# Exploring an antibody interface on a short-chain dehydrogenase/reductase

The target, a short-chain dehydrogenase/reductase from the Terrabacteria group (possibly one domain of it): MTKTILITGTSSGLGKGTARLFAHEGWNVVATMRRPEEERDLVQLPNVLVTRLDVQDRVSIVSAIEAAIARFERIDAVFKVVRRQ

The starting antibody Fv: VH: QVQLLESGGKLVKPGGSLRLSCAASGFTFSYKRFIWIRQAPGKGLEWISYISGNGERIIYADSLMGRFTISRDNAKNSLYLQMNSLRTEDTAVYYCARISVGVDIDFNIYFYLSHWGQGTLVTVSS VL: DIVMTQSPLSLPVTPGEPASISCRSSQSLLNDNGFNLLEWYLQKPGQSPQLLIYLASDRFSGVPDRFSGSGSGTDFTLKISRVEAEDAGVYYCMQNLEYPWTFGGGTKVEIK

Backbone model:
């Protein structure tokens, strides 16, 4: 059964790199970010869902999880990327 | 306001067919997962069917013996239950229910049935 | 299928007194994340079931704090600290660890 990972903060940096790595390793990837409409690279990868998630907006977190389950039926791991300013 | 409204329940003779509808409003239907549950008069609750958000995973209770089909139309925000070869033991109030998603602070995910319709009565009798 | 067994089948209660309902599952309801996937419902006369408790012990929004759930693994309890007339109805437990999701047989709470 193909495993699914949800990753926060995938528009750039560590999160984007992690999303690419898991997609190349054959996982289903839920690549989440604040502005998914701006993402141009990850949308081209097979079995990658790009969707909105703002860690400070609980409704967006639930919506992203629901979209992930609708697409892939399971979430096996969550990778939470925290940016410090 | 989340609302689920079942319809289509009526009196049907044994061997007949009937299609139930569940109309949804007040939420984004496309990603939600649904179940049908029935309750025979004076009896307990019986889960009978599940459908995933994209409609690709469907599960039935074995007691249905392949006679029922669940489906969804995301454009119409509606869930359906097609019931064939009806028997007197199928007499029940039929409920649709939405599976809700919860998440804790550590992103652990869980599910629960927070929203049920009011039910529609199906009577199977000669 | 996971079999859910409730007791008692009927529970007459004097208003203001506590009530306790037991639910036992044929296998552990504890998932890999440490959640006990057990829910409690109340079905008042003439109404659809309403959620009271999820994850064995968490009260759903709007549920009075006189309702509490406890237990882990295979043995679960719903308690009502002081029963009120509006609490009359049939109480069901349900597991959502695996499909098919299954219900207990129900406990009818009657106000004496």
């Amino acid at each position: 059964m193909t495993k699914t990972i949800l990753i926060t903060g995938t528009s750039s940096g560590l999160g984007k790199g992690t999303a690419r790595l898991f997609a190349h390793e054959g996982w289903n990837v839920v690549a989440t970010m604040r502005r998914p409409e701006e993402e141009r690279d990850l949308v081209q990868l097979p079995n990658v869902l790009v969707t909105r998630l703002d860690v400070q907006d609980r409704v967006s977190i639930v919506s992203a999880i629901e979209a992930a389950i609708a697409r892939f039926e399971r979430i096996d791991a969550v990778f939470k990327v925290v940016r410090r300013q | 306001q989340v609302q689920l409204l079942e319809s289509g329940g009526k009196l049907v003779k044994p061997g007949g067919s009937l299609r139930l509808s569940c109309a949804a409003s007040g939420f984004t239907f496309s990603y939600k997962r649904f179940i049908w549950i029935r309750q025979a008069p004076g009896k307990g609750l019986e889960w009978i069917s599940y459908i995933s958000g994209n409609g690709e995973r469907i599960i039935y209770a074995d007691s249905l013996m392949g006679r029922f089909t669940i489906s969804r139309d995301n454009a119409k925000n509606s869930l359906y239950l097609q019931m064939n070869s009806l028997r007197t033991e199928d007499t029940a109030v039929y409920y649709c229910a939405r599976i809700s998603v919860g998440v804790d602070i550590d992103f652990n995910i869980y599910f629960y049935l927070s929203h049920w319709g009011q039910g529609t009565l199906v009577t199977v009798s000669s | 299928d996971i079999v859910m067994t409730q007791s008692p089948l009927s529970l007459p209660v004097t208003p203001g007194e506590p009530a306790s309902i037991s639910c036992r599952s044929s296998q552990s309801l504890l998932n890999d994340n440490g959640f006990n996937l057990l829910e409690w419902y109340l079905q008042k006369p003439g109404q659809s079931p309403q959620l009271l408790i999820y994850l064995a012990s968490d009260r759903f929004s709007g549920v009075p704090d006189r309702f509490s759930g406890s237990g882990s693994g295979t043995d679960f309890t719903l308690k009502i600290s002081r029963v009120e007339a509006e609490d009359a109805g049939v109480y069901y437990c349900m597991q959502n660890l695996e499909y098919p999701w299954t219900f207990g047989g129900g406990t009818k709470v009657e106000i004496k």

The site centered on a target helix carrying Ile61, Ile65, Glu66, Ile69 and Ala70, with Glu73 in the following loop and strand residues Thr8 and Val78 nearby. All structures and binding changes here were computed, not measured.

Antibody residues are labeled HC (heavy chain) or LC (light chain), and unlabeled residues belong to the target. Numbering is sequential along each chain. Each trial began from the baseline, the best design up to that point.

## HC lysine 32 to arginine, tyrosine 110 to glycine

In CDR-H1, HC Lys32 formed a salt bridge with Glu66, while HC Tyr110 in CDR-H3 grazed Arg58. With both replacements, predicted binding dropped sharply. HC Arg32 kept the bridge, but HC Gly110 touched nothing and HC Asn54 lost Ala70. Glycine may have loosened the loop.

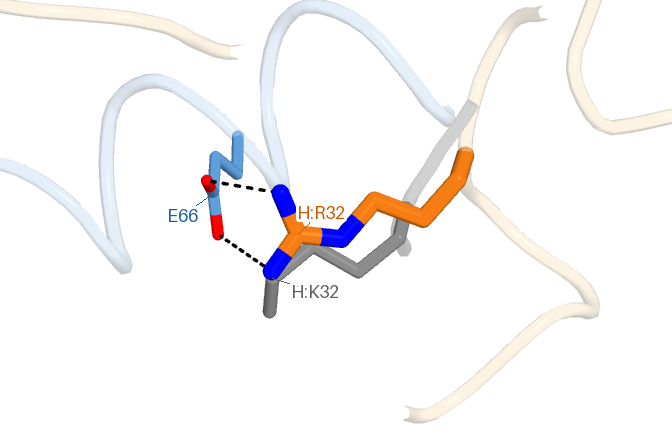
HC lysine 32 to arginine near Glu66, with the old side chain gray, the new one orange and target residues blue. In every panel, a dashed line is a polar contact in that particular model; some don't hold up in repeat predictions, and the text doesn't count them.

## HC arginine 33 to methionine, valine 101 to asparagine, valine 103 to leucine

HC Arg33 lay against Ile69. In CDR-H3, HC Val101 touched Ile65 and Glu66, and HC Val103 touched Ile61 and Ile65, its backbone hydrogen-bonding to Arg58. The modelled grip became much weaker, with no reliable pose. Polar asparagine may have suited Ile65 poorly.

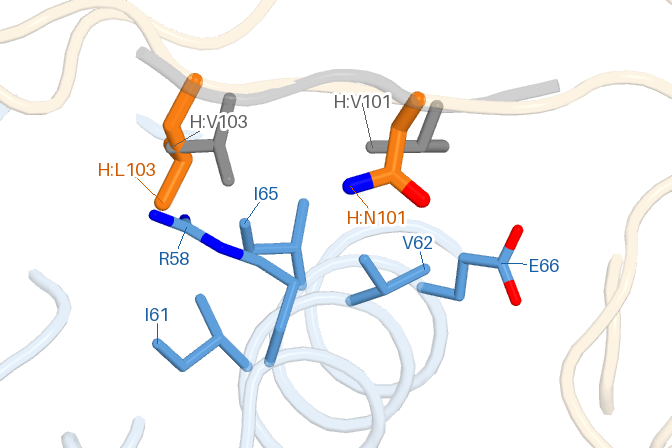
HC valine 101 to asparagine and valine 103 to leucine, with Arg58, Ile61, Ile65 and Glu66.

## HC arginine 33 to tyrosine, serine 52 to arginine, isoleucine 105 to tyrosine

HC Arg33 contacted Ile69, while HC Ser52 in CDR-H2 brushed Glu73 and HC Ile105 brushed Lys80. Predicted affinity decreased steeply. The model could not place the antibody confidently, so the cause remained unclear.

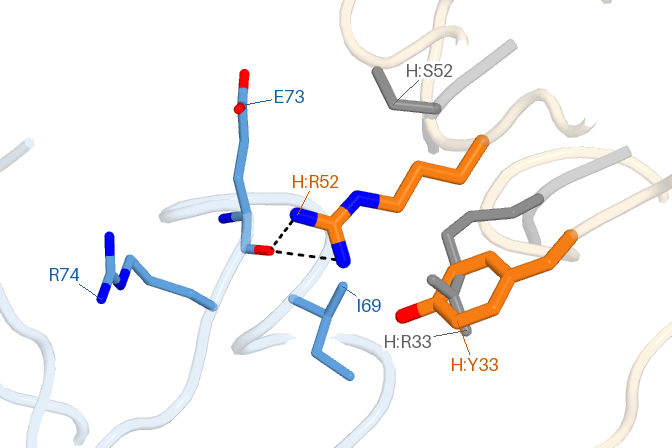
HC arginine 33 to tyrosine and serine 52 to arginine, with Ile69, Glu73 and Arg74.

## HC phenylalanine 107 to isoleucine, isoleucine 109 to valine

HC Phe107 nestled among Thr8, Leu53, Ile61, Val78 and Lys80, and HC Ile109 spanned Ile65 and Ile75. Binding fell, per the model. HC Ile107 reached only Val78 and Lys80, and HC Val109 only Ile65. The smaller side chains probably left this largely hydrophobic surface underfilled.

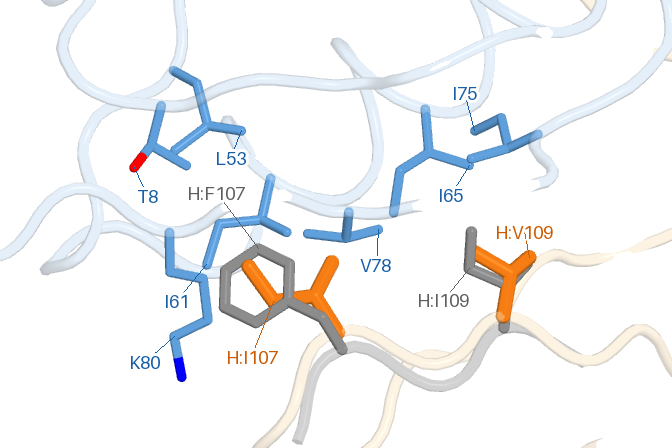
HC phenylalanine 107 to isoleucine and isoleucine 109 to valine, with Leu53, Ile61, Ile65, Ile75 and Val78.

## HC threonine 28 to isoleucine, phenylalanine 107 to tryptophan

HC Thr28 had no steady partner, and HC Phe107 occupied the patch around Leu53 and Val78. This pair yielded a firmer predicted grip and became the baseline. HC Trp107 kept phenylalanine's contacts and added Val55, while HC Ile28 stayed off the target. The larger ring plausibly filled the patch better, though it was not tested alone.

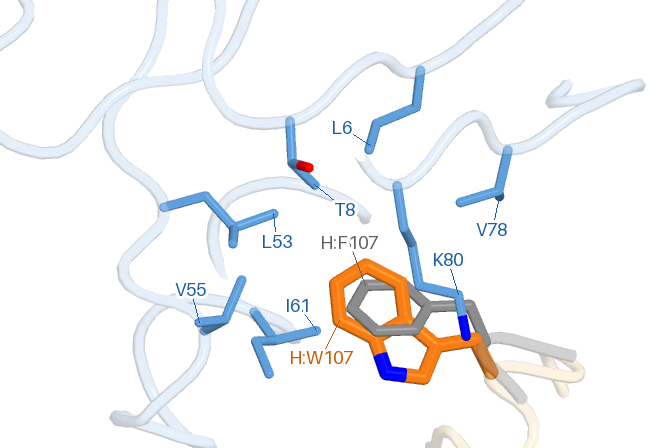
HC phenylalanine 107 to tryptophan, with Thr8, Leu53, Val55, Ile61, Val78 and Lys80.

## HC lysine 32 to isoleucine, serine 52 to glycine, glutamate 56 to lysine

HC Lys32 paired with Glu66, HC Ser52 skimmed Glu73, and HC Glu56 made no lasting contact. Computed affinity increased, and all three replacements entered the baseline. HC Ile32 rested against Glu66, whose salt bridge passed to HC Arg98. HC Gly52 and HC Lys56 added no contacts. The exchange of partners may have helped, as might a more positive charge near the acidic Glu73.

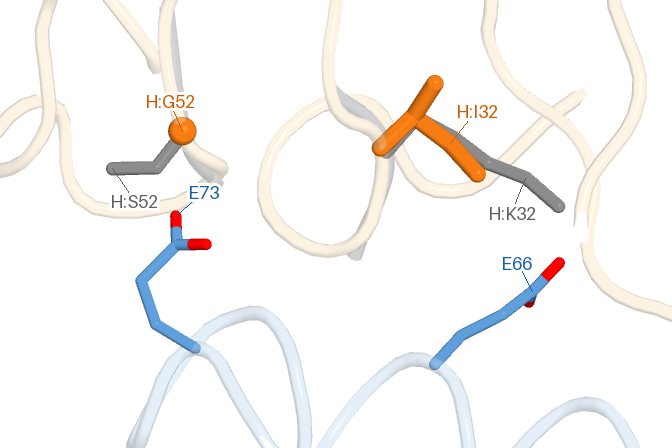
HC lysine 32 to isoleucine and serine 52 to glycine, with Glu66 and Glu73.

## HC tyrosine 31 to proline, isoleucine 32 to arginine, arginine 57 to proline

HC Tyr31 covered Glu66 and Ala67, HC Ile32 touched Glu66, and HC Arg57 formed a salt bridge with Glu73. Predicted binding plunged. HC Arg32 took over Glu66 from HC Arg98, but HC Pro31 lost contact and HC Pro57 hardly reached Glu73. Losing both ring packing and a charge pair probably hurt.

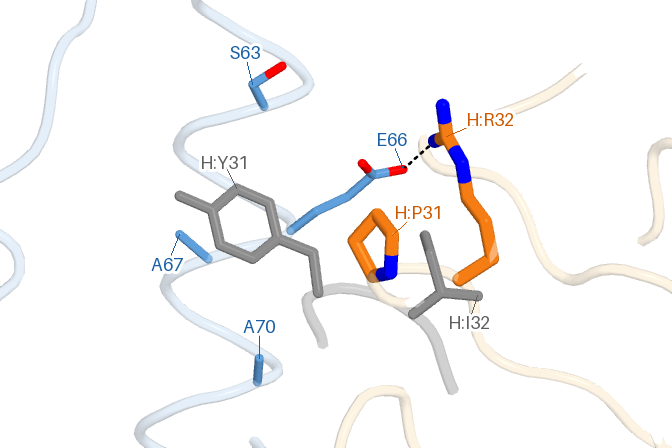
HC tyrosine 31 to proline and isoleucine 32 to arginine, with Glu66, Ala67 and Ala70.

## HC glycine 52 to asparagine, LC aspartate 58 to glutamate

HC Gly52 only grazed Glu73, and LC Asp58 had no target partner. The variant was predicted to grip about as firmly, so the baseline stayed. HC Asn52 hydrogen-bonded to Glu73 and the Ile69 backbone, while LC Glu58 made no contact. The new bonds may merely have repaid the cost of displacing water.

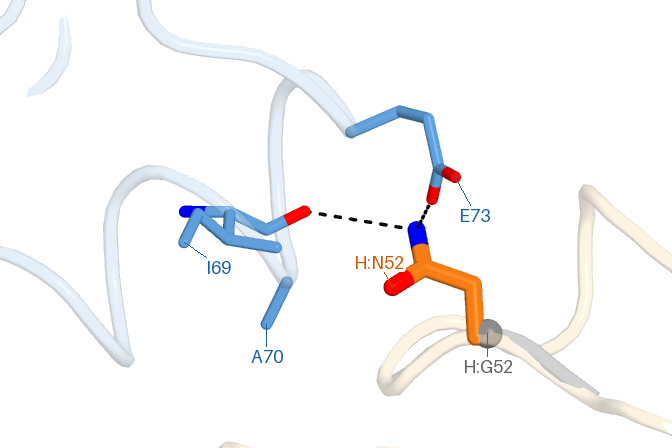
HC glycine 52 to asparagine, with Ile69, Ala70 and Glu73.

## HC glycine 52 to asparagine, LC aspartate 32 to serine

HC Gly52 again started at the edge of Glu73, with LC Asp32 off the interface. Modelled affinity was maintained. LC Ser32 found no partner, and this time HC Asn52 only brushed the target, suggesting that its hydrogen bonds were not dependable.

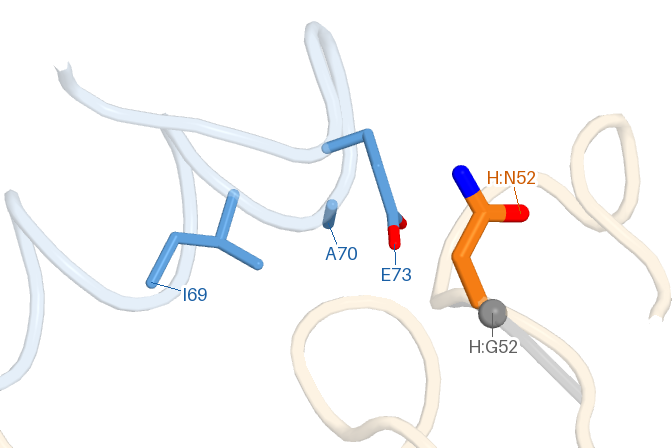
HC glycine 52 to asparagine, near Ile69, Ala70 and Glu73.

## HC serine 30 to alanine, isoleucine 32 to methionine, glycine 53 to arginine

HC Ser30 and HC Gly53 skimmed Ala70, the latter also Glu73, and HC Ile32 touched Glu66. Binding dropped heavily in the model, which found no trustworthy pose. Arginine may have been too bulky for the glycine's place.

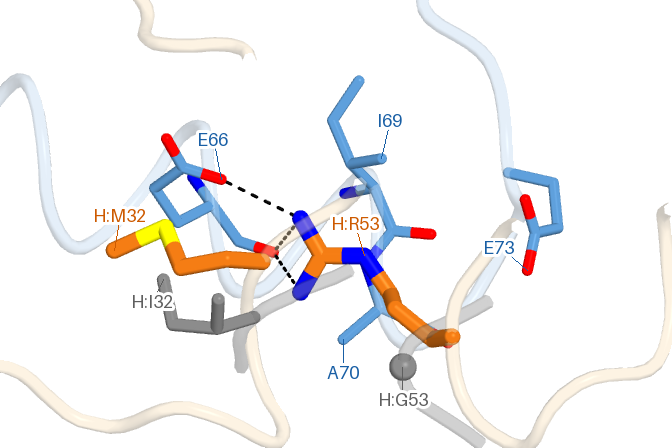
HC glycine 53 to arginine and isoleucine 32 to methionine, with Glu66, Ala70 and Glu73.

## HC tyrosine 31 to asparagine, glycine 53 to alanine, phenylalanine 111 to valine

HC Tyr31 lay over Glu66 and Ala67, HC Gly53 bordered Ala70, and HC Phe111 met Ile69. These replacements gave a looser predicted grip. HC Ala53 pressed against Ala70, but HC Asn31 lost Ala67 and HC Val111 lost Ile69. Reduced helix coverage or crowding at Ala70 could have been responsible.

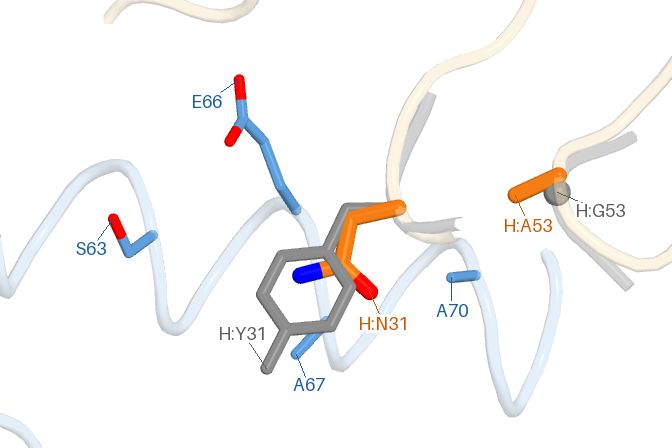
HC tyrosine 31 to asparagine and glycine 53 to alanine, with Glu66, Ala67 and Ala70.

## HC glycine 52 to asparagine, phenylalanine 111 to aspartate

HC Gly52 sat near Glu73, and HC Phe111 leaned on Ile69. Expected affinity was essentially unchanged, and the baseline stood. HC Asp111 left the interface, while HC Asn52 hydrogen-bonded to the Ile69 backbone. The phenylalanine thus seemed dispensable, at least alongside this asparagine.

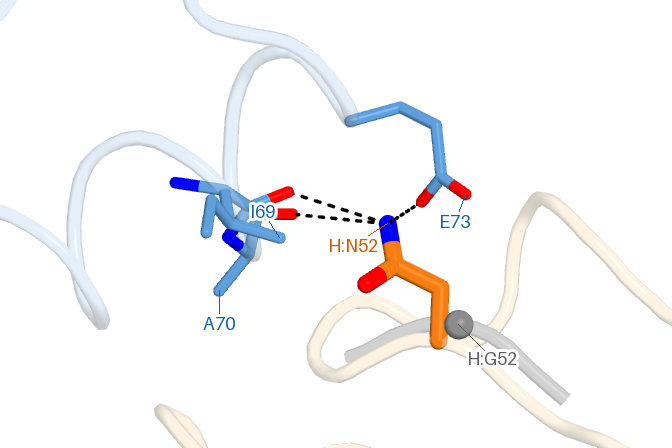
HC glycine 52 to asparagine, beside Ile69, Ala70 and Glu73.

## HC serine 30 to tyrosine, valine 101 to methionine, valine 103 to aspartate

HC Ser30 brushed Ala70. Both valines touched Ile65, with HC Val101 also meeting Glu66 and the HC Val103 backbone bonding to Arg58. Predicted binding fell steeply. HC Met101 kept its neighbors, and HC Tyr30 had none. HC Asp103 gained a salt bridge to Arg58 but lost the backbone bond and Ile65, and Glu66 lost HC Ile32 and HC Arg98. The new bridge apparently could not cover those losses.

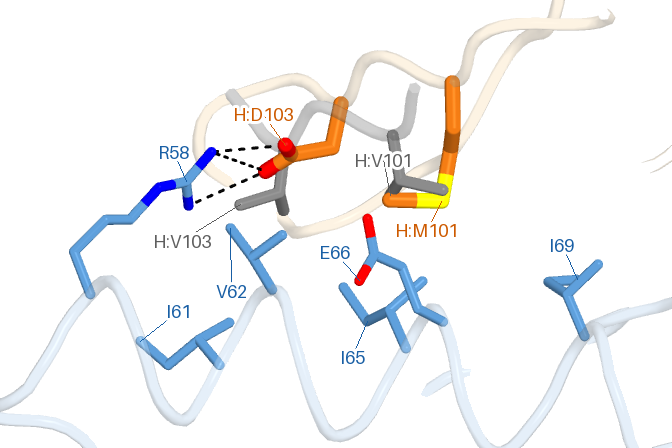
HC valine 101 to methionine and valine 103 to aspartate, with Arg58, Ile65 and Glu66.

## HC tyrosine 31 to proline, arginine 33 to tyrosine, glycine 52 to histidine

HC Tyr31 touched Glu66 and Ala67, HC Arg33 touched Ile69, and HC Gly52 grazed Glu73. The computed grip was far weaker. HC Tyr33 and HC His52 both hydrogen-bonded to the Ile69 backbone, while HC Pro31 lost Ala67. Proline may have distorted CDR-H1, or arginine's charge may have been missed.

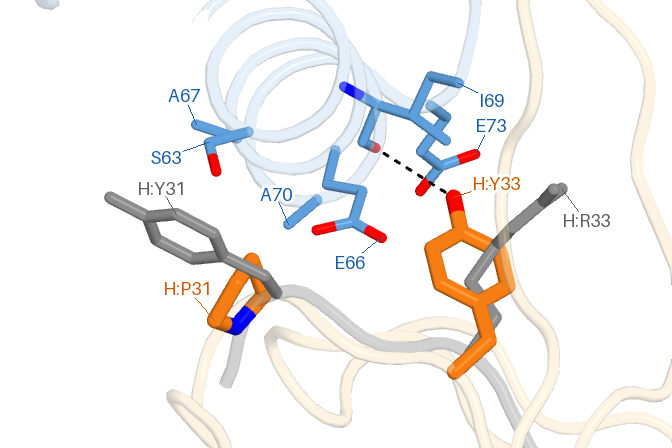
HC tyrosine 31 to proline and arginine 33 to tyrosine, with Glu66, Ala67, Ile69 and Glu73.

## HC arginine 33 to leucine, arginine 57 to histidine, isoleucine 109 to phenylalanine

HC Arg33 met Ile69, HC Arg57 paired with Glu73, and HC Ile109 lay across Ile65 and Ile75. Predicted affinity decreased greatly. HC Leu33 retained Ile69 and HC Phe109 added it, but HC His57 touched Glu73 without a salt bridge. Removing two positive charges near an acidic site likely outweighed the extra packing.

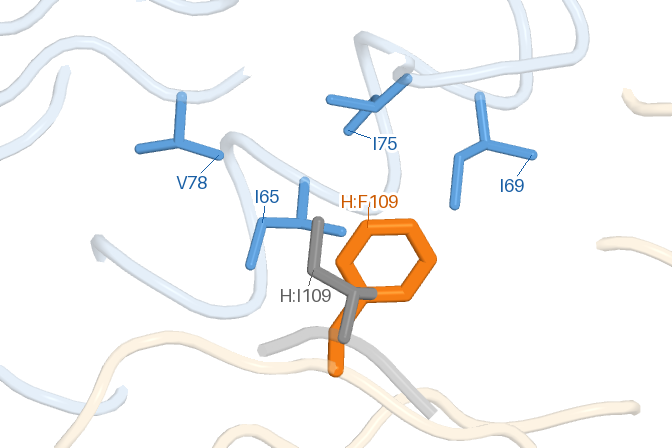
HC isoleucine 109 to phenylalanine, with Ile65, Ile69, Ile75 and Val78.

## HC isoleucine 28 to threonine, isoleucine 105 to aspartate, LC tryptophan 101 to tyrosine

None of the three old residues had a steady target contact. Binding held level, per the model, and the baseline was kept. Only HC Asp105 found a partner, forming a salt bridge with Arg58. Undoing HC Ile28 without evident cost hinted that HC Trp107 had driven the earlier gain.

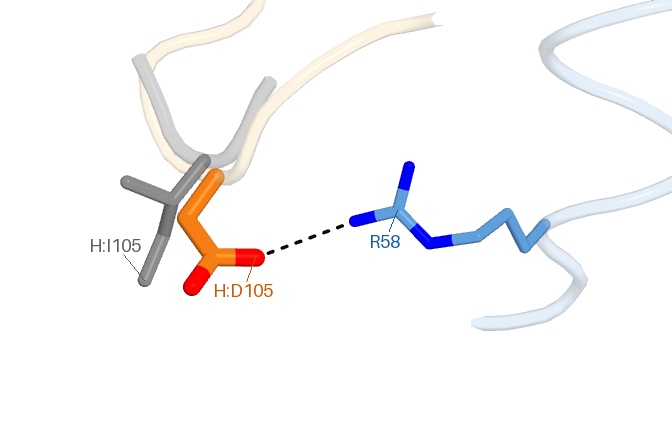
HC isoleucine 105 to aspartate, with Arg58.

## HC tyrosine 31 to phenylalanine, glycine 53 to aspartate

HC Tyr31 contacted Glu66 and Ala67, and HC Gly53 skirted Ala70 and Glu73. The pair yielded a much weaker predicted grip. HC Phe31 and HC Ile32 both lost Glu66, and HC Asp53 pressed on Ala70 while HC Asn54 lost its hydrogen bond there. Crowding, or repulsion from Glu73, may have shifted the loops.

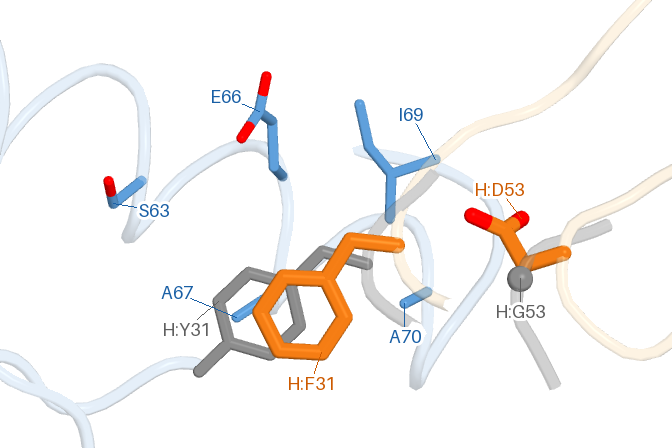
HC tyrosine 31 to phenylalanine and glycine 53 to aspartate, with Glu66, Ala67 and Ala70.

## What this target wants

The best design came from the sixth trial and had a confidently predicted interface. It differed from the start by HC Ile28, Ile32, Gly52, Lys56 and Trp107: VH: QVQLLESGGKLVKPGGSLRLSCAASGFIFSYIRFIWIRQAPGKGLEWISYIGGNGKRIIYADSLMGRFTISRDNAKNSLYLQMNSLRTEDTAVYYCARISVGVDIDWNIYFYLSHWGQGTLVTVSS VL: DIVMTQSPLSLPVTPGEPASISCRSSQSLLNDNGFNLLEWYLQKPGQSPQLLIYLASDRFSGVPDRFSGSGSGTDFTLKISRVEAEDAGVYYCMQNLEYPWTFGGGTKVEIK

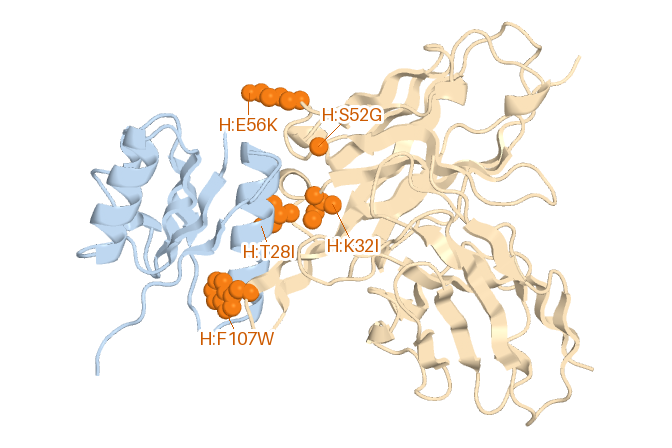
The final complex, with the target pale blue, the binder pale orange and the changed side chains as orange spheres.

The predictions favor a hydrophobic CDR-H3, with a large aromatic at HC 107 against Leu53, Val55, Ile61 and Val78, and branched nonpolar side chains at HC 101, 103 and 109 around Ile65. They also favor positive partners for the glutamates: HC Arg98 for Glu66, beside nonpolar HC Ile32, and HC Arg57 for Glu73, supported by a hydrogen bond from HC Tyr50. HC Tyr31, HC Arg33 and HC Asn54 completed the hold on the helix.

Replacements came in groups, so individual blame is uncertain. Still, the predictions argue against shrinking HC 107 and 109 together, adding a side chain at HC Gly53, or replacing HC Tyr31, Arg33 or Arg57. Extra polar contacts from HC 52 or HC 105 brought no predicted gain.